Nanobody designs against a NIPSNAP domain-containing protein from Pseudomonadota

Target sequence: MIVEMRTYSLTPGSVSKWLRLYEEKGFPVHKEILGNLIGYFHTEIGDVNEVIHMWGYESFEDRQQRRAQLAKHADWQAFLADALPILQTQQIKILSCATFSPIR

Starting nanobody, numbered sequentially along its chain: QVQLQESGGGLVQPGGSLRLSCAASGSTFSIDDAGWYRQAPGKQRELVAAIISDGSTKYADSVKGRFTISRDNAKNTVYLQMNSLKPEDTAVYYCTADLIFLDAAYWGQGTQVTVSS

Structure prediction before any mutation:
């Protein structure tokens, strides 16, 4: 399993708005198509305008195939139209699991 | 609508070179992560090369030292420079890319590369 970690910086003060928008419009289709949400977090102390989310895939090709299905989905496109004005930056890391990790 | 268009495929002799291009259109957002896959007849599609948002790269062992992936964000284009081509490199080559912020992936239609005497 590979794990994608996505870190978004949002417009200041927007975390609660983002989480509500995502839960209502983005999460159902995102979860249905990607299938393996590892965790979805927001910063309590530190860079407080950030969300961090992690998704598991079987392979790089599995990631691209699922994400291509997501790209074509009308609900995802509608979510993005509402979400894009809130996003400021993103950072992405593709991770391998250590053998001792409880998630592997 | 986002579209990826490959170009630069064709027929080449063993030892020759080709440069594949993959241009993204239909969005104002830049290519973030990108990769090239290939599929030979009767075989499964395999990863050839990938480039991540920070510029780090990954290559299949069979192409290391011969192929170079690169990205030109000003042109919204990804390249695969293929040197020292072998008959075993014959395949349809597919571009895939993510655009920044869209959190989704896109695929091109493929371009044929044939390495033959």

All structures and outcomes here were computed, with each design judged by a model's score for the interface and never by experiment.

The first design carried S53L in CDR2, where the binder's serine only grazed target Ile92. It was inferior by the score, and the starting sequence remained the incumbent. Leucine found no lasting contact, so its extra bulk apparently bought nothing.

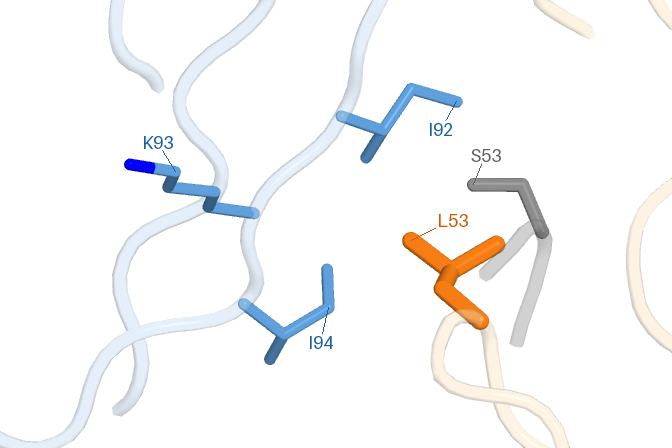
S53L near target Ile92, Lys93 and Ile94, with the old side chain gray, the new one orange and target residues blue. Only one of the repeated predictions is pictured each time, with dashes for its possible hydrogen bonds; the text counts only contacts that most of the models share.

D98E lengthened a CDR3 aspartate that formed salt bridges with target Arg63 and Arg67 but lay near the like-charged Glu4. The mutation was predicted to be helpful, giving a new incumbent. Glu98 bridged Arg6 and Arg67 and packed against the latter, suggesting that the longer side chain reached the arginines better.

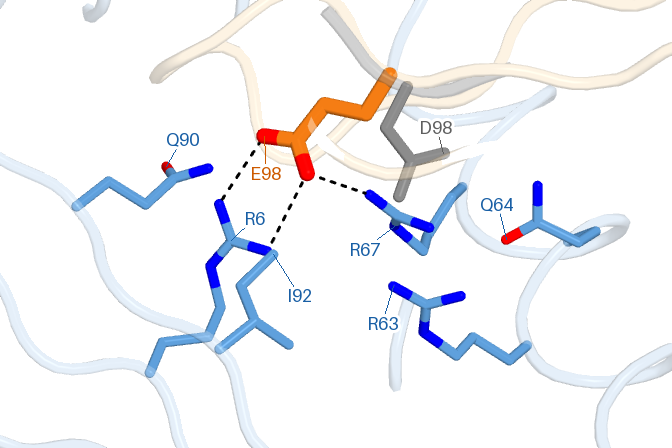
D98E with target Arg6, Arg63 and Arg67.

The next design combined I52L, E98D, I100A and D103G. Ile52 had brushed target residues 92 to 94, and Ile100 had rested on Gln90. Glu98 and Asp103 both paired with target Arg6 and Arg67. The model rated binding far less likely. Leu52 reached Ile94, but Ala100 nearly lost Gln90, and both salt bridges to Arg6 disappeared. Those losses may have added up.

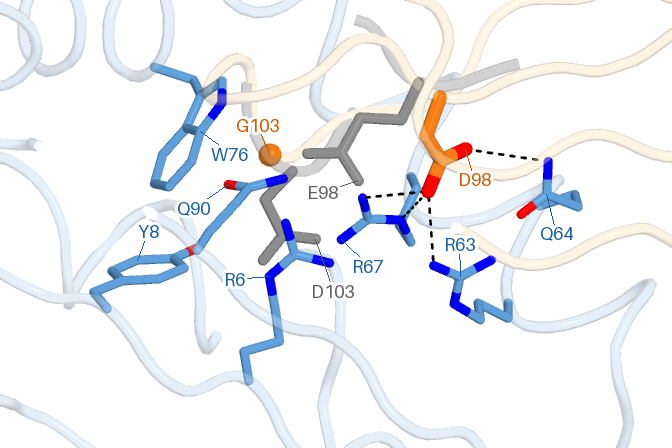
D103G and E98D with target Arg6, Arg63 and Arg67.

A105M enlarged a CDR3 alanine that lay against target Gln64 and Arg67, with a backbone hydrogen bond to the latter. This was predicted to be very harmful. The model could not place the binder reliably, probably because methionine lacked room so close to the target helix.

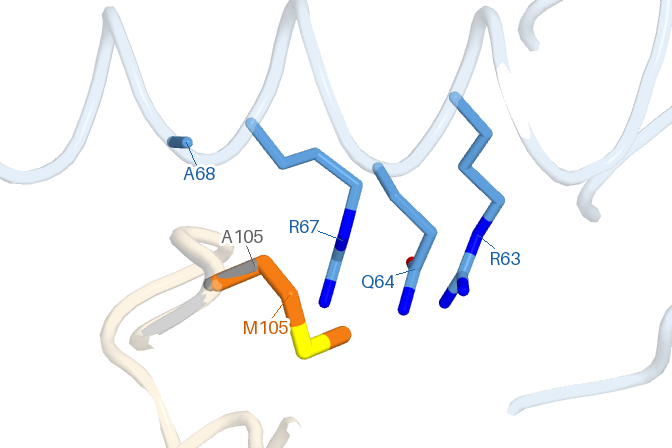
A105M beside target Gln64, Arg67 and Ala68.

S53R, E98G and L102I came together. In the incumbent, Ser53 hydrogen-bonded to the backbone of target Ile92, Glu98 held two arginines, and Leu102 touched Trp76, Leu80 and Leu84. The design was far inferior by the score. No dependable complex emerged, and losing the acid at 98 was only one possible cause.

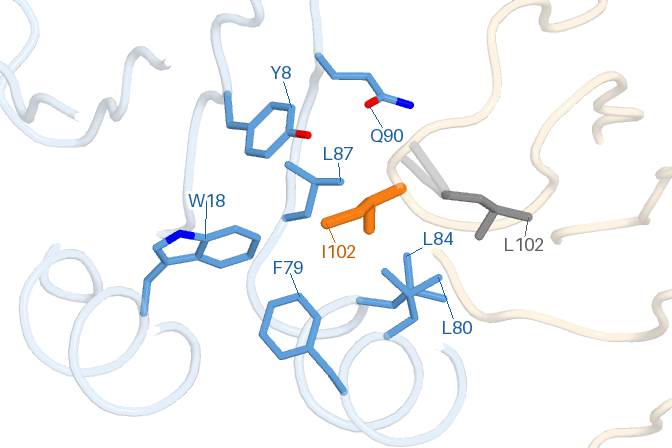
L102I near target Leu80, Leu84 and Leu87.

K58V replaced a CDR2 lysine lying against target Phe60. Binding became much less likely, by the model. Valine scarcely reached the ring, suggesting that the long hydrocarbon stretch of lysine had supplied useful packing.

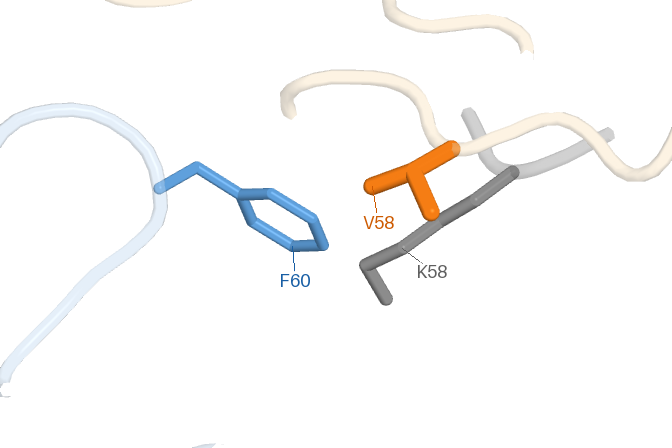
K58V beside target Phe60.

F29Y, T96I and D103S altered binder residues that respectively touched target Leu84, hydrogen-bonded to Gln64, and engaged Arg6, Arg67 and His30. The combination was predicted to be strongly harmful and yielded no trustworthy pose. Isoleucine could not have kept threonine's side-chain hydrogen bond, though that effect was not isolated.

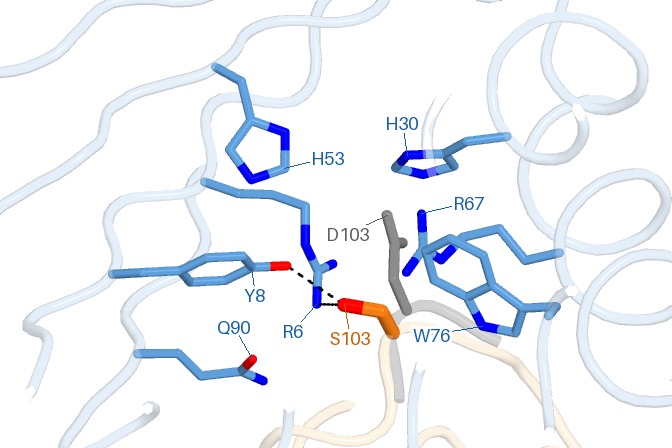
D103S with target Arg6, His30 and Arg67.

Another design joined D33Y, I100L and D103G. Both aspartates had formed salt bridges with target arginines while sitting near Glu4, and Ile100 had leaned on Gln90. It was superior by the score and became the incumbent. Tyr33 packed against Ile94, Leu100 kept Gln90, and Gly103 made a backbone hydrogen bond to Arg67. Glu98 exchanged Arg67 for Arg63. Removing two acids near Glu4 may have eased repulsion. Unlike the earlier design containing D103G, this one retained Glu98 and a large side chain at 100.

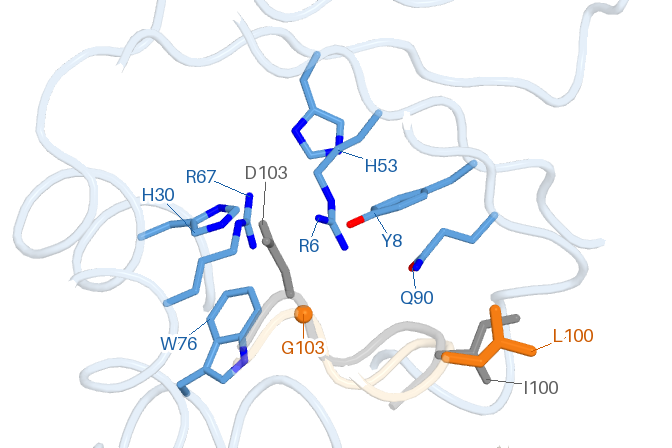
D103G and I100L with target Arg6, Arg67 and Gln90.

D32I, A34G, I52L and L99M followed. Asp32 had hydrogen-bonded to target Gln90 and Ile52 had skimmed Ile92, while Ala34 and Leu99 had no stable target partner. The model found this design more likely to bind, and all four mutations were carried forward. Ile32 packed against Gln90 and Ile92, Leu52 also met Ile92, and positions 34 and 99 still made no regular contact. Better nonpolar cover of this strand plausibly explained the gain.

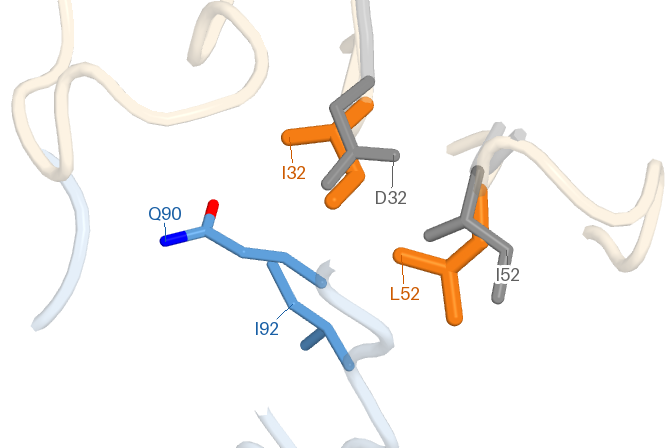
D32I and I52L with target Gln90 and Ile92.

I32L, F101Y, L102D and A104M were then tried together. Ile32 had covered target Gln90 and Ile92, and Phe101 had spanned Leu84 and Leu87 through Gln90. Leu102 had touched Trp76 and Leu80, and Ala104 had met Leu70 and Ala71. The result was far inferior by the score. Leu32 preserved its contacts and Met104 lay on Ala71 and Leu80, but Tyr101 and Asp102 packed only against Leu84. Added polarity probably suited this leucine-rich surface poorly.

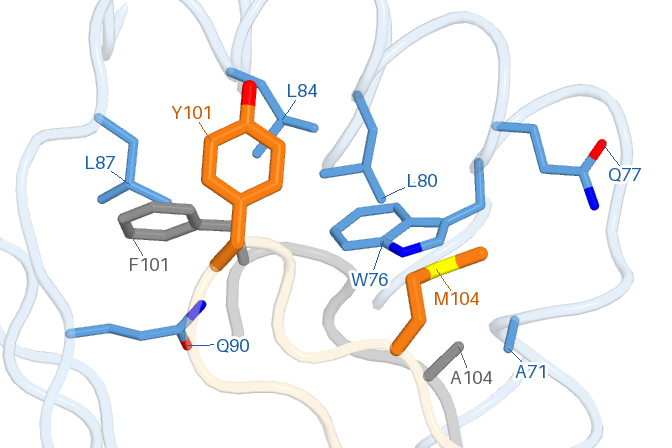
F101Y and A104M with target Ala71, Leu80 and Leu84.

The next mutations were I32R, A97F, L102G and Y106L. Ile32 and Leu102 had the contacts just described, Ala97 grazed target Gln64, and Tyr106 rested on Ala71. Predicted binding fell sharply, and the binder had no reliable placement. Lost packing at 32 and 102 could have contributed, as could crowding at 97.

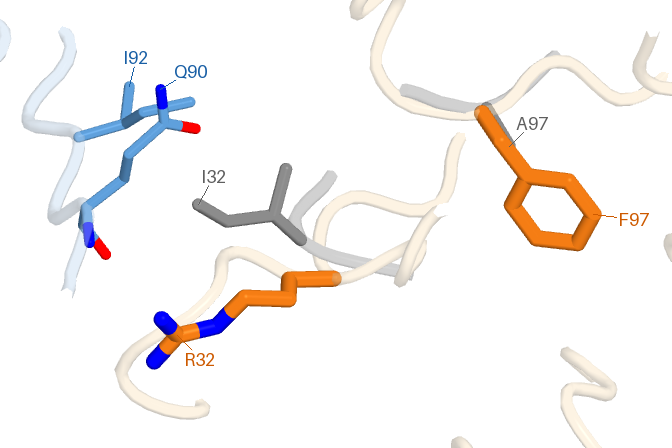
I32R and A97F, laid onto the earlier design's pose, with target Gln90 and Ile92.

F101E changed only the CDR3 phenylalanine that stretched from target Leu84 to Gln90 and hydrogen-bonded to Gln90 through its backbone. It was predicted to be highly harmful. Glutamate made only glancing contacts, and binder Leu102 lost its backbone bond to Trp76. The ring therefore seemed to anchor the loop in a way that a charged side chain could not.

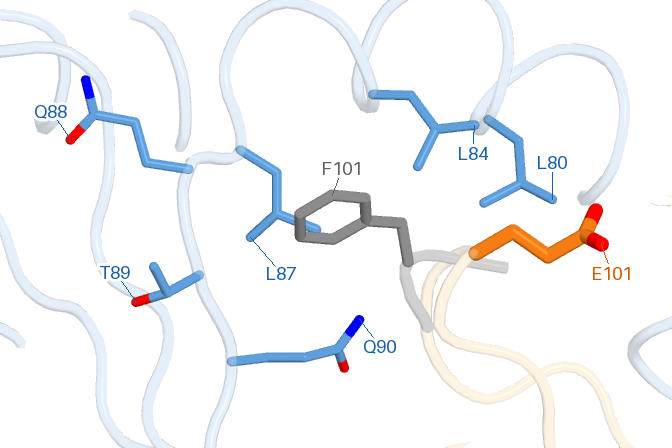
F101E with target Leu84, Leu87 and Gln90.

A97Y, A105S and Y106F changed two alanines near target Gln64 and the tyrosine on Ala71. By the model, this design was much less likely to bind. Ser105 added a hydrogen bond to Gln64 and Phe106 kept Ala71, while Tyr97 had no steady partner. Binder Ile32 lost Gln90 and Tyr33 shifted from Gln64 to Arg63, but these modest changes did not clearly explain so large a drop.

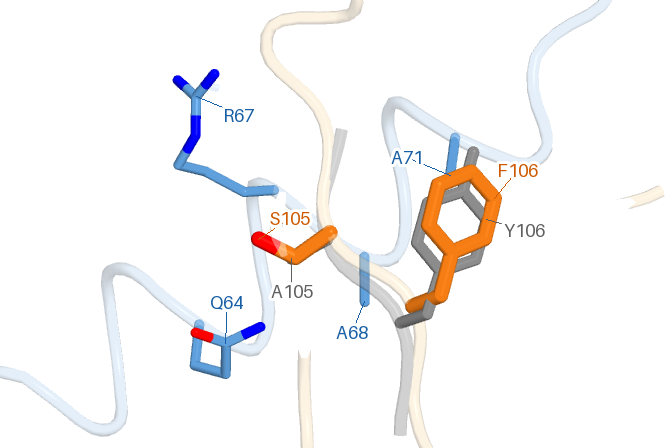
A105S and Y106F with target Gln64, Arg67 and Ala71.

F29M, A97N, F101S and A105E replaced both phenylalanines on target Leu84 and both alanines by Gln64. The score placed this design far below the incumbent. Glu105 gained a salt bridge to Arg63, but Met29 and Asn97 lacked stable contacts, and Ser101 made only a backbone bond to Trp76. The new charge pair apparently could not offset the lost aromatic packing.

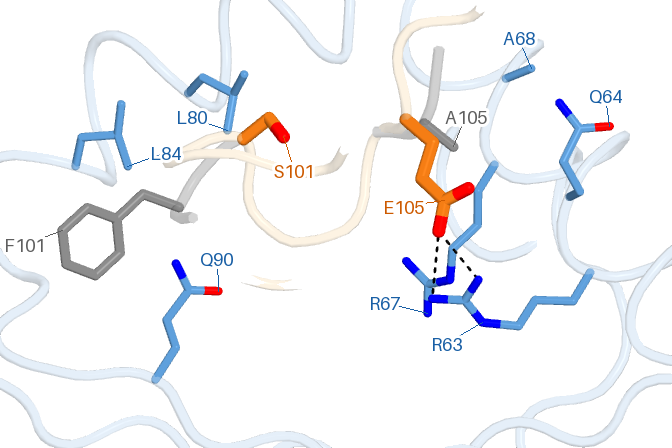
F101S and A105E with target Arg63, Leu84 and Gln90.

I32D, Y33I, E98D and M99E formed another design. Ile32 had lain on target Gln90 and Ile92, Tyr33 now lay on Gln64, Glu98 bridged Arg6 and Arg63, and Met99 had no fixed partner. The mutations were predicted to be severely harmful, leaving the pose uncertain. Added negative charge and reduced packing were both plausible causes.

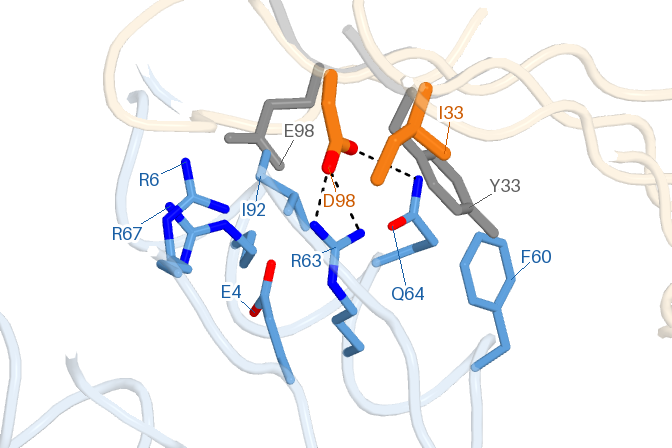
E98D and Y33I with target Glu4, Arg6, Arg63 and Gln64.

E98Y removed the binder acid that paired with target Arg6 and Arg63 beside Glu4. It was far inferior by the score. The binder adopted a different pose, with Tyr98 hydrogen-bonded to Arg67 and against Ala71 and Leu80. This suggested that the salt bridges had helped set its orientation.

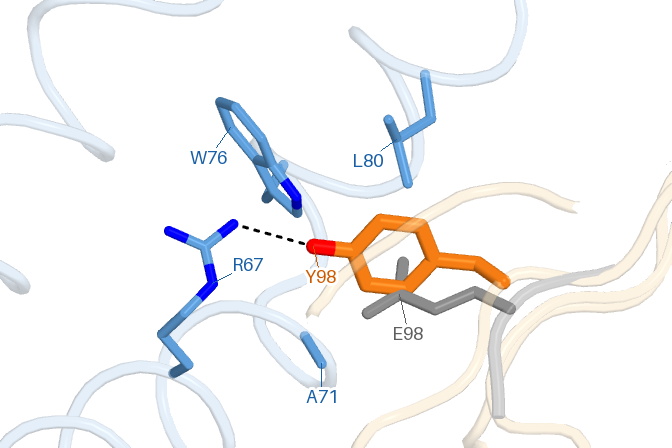
E98Y with target Arg67, Ala71 and Leu80, the old binder laid onto the new pose.

The best design overall carried D32I, D33Y, A34G, I52L, D98E, L99M, I100L and D103G. It had a confidently modelled interface and was predicted to be far more likely to bind than the start.

Its sequence: QVQLQESGGGLVQPGGSLRLSCAASGSTFSIIYGGWYRQAPGKQRELVAAILSDGSTKYADSVKGRFTISRDNAKNTVYLQMNSLKPEDTAVYYCTAEMLFLGAAYWGQGTQVTVSS

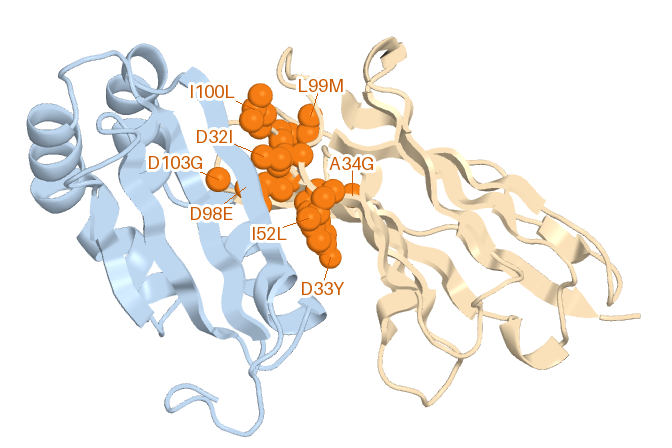
The whole final complex, with the target pale blue, the binder pale orange and side chains that differ from the start as orange spheres.

For this target, the predictions favored a largely nonpolar interface with one well-placed acid. Single mutations supported binder Glu98 among the target's arginines, Phe101 across Leu84 to Gln90, a small Ala105 against Gln64 and Arg67, and a long Lys58 on Phe60. Combined mutations gave weaker support for aliphatic residues at binder positions 32, 52 and 100 over target Gln90 and Ile92, for Leu102 on Leu80, and for Tyr33 and Gly103 in place of acids near Glu4. The predictions argued against charge at 101, bulk at 105, leucine at 53, shortening Lys58, and shortening or neutralizing Glu98.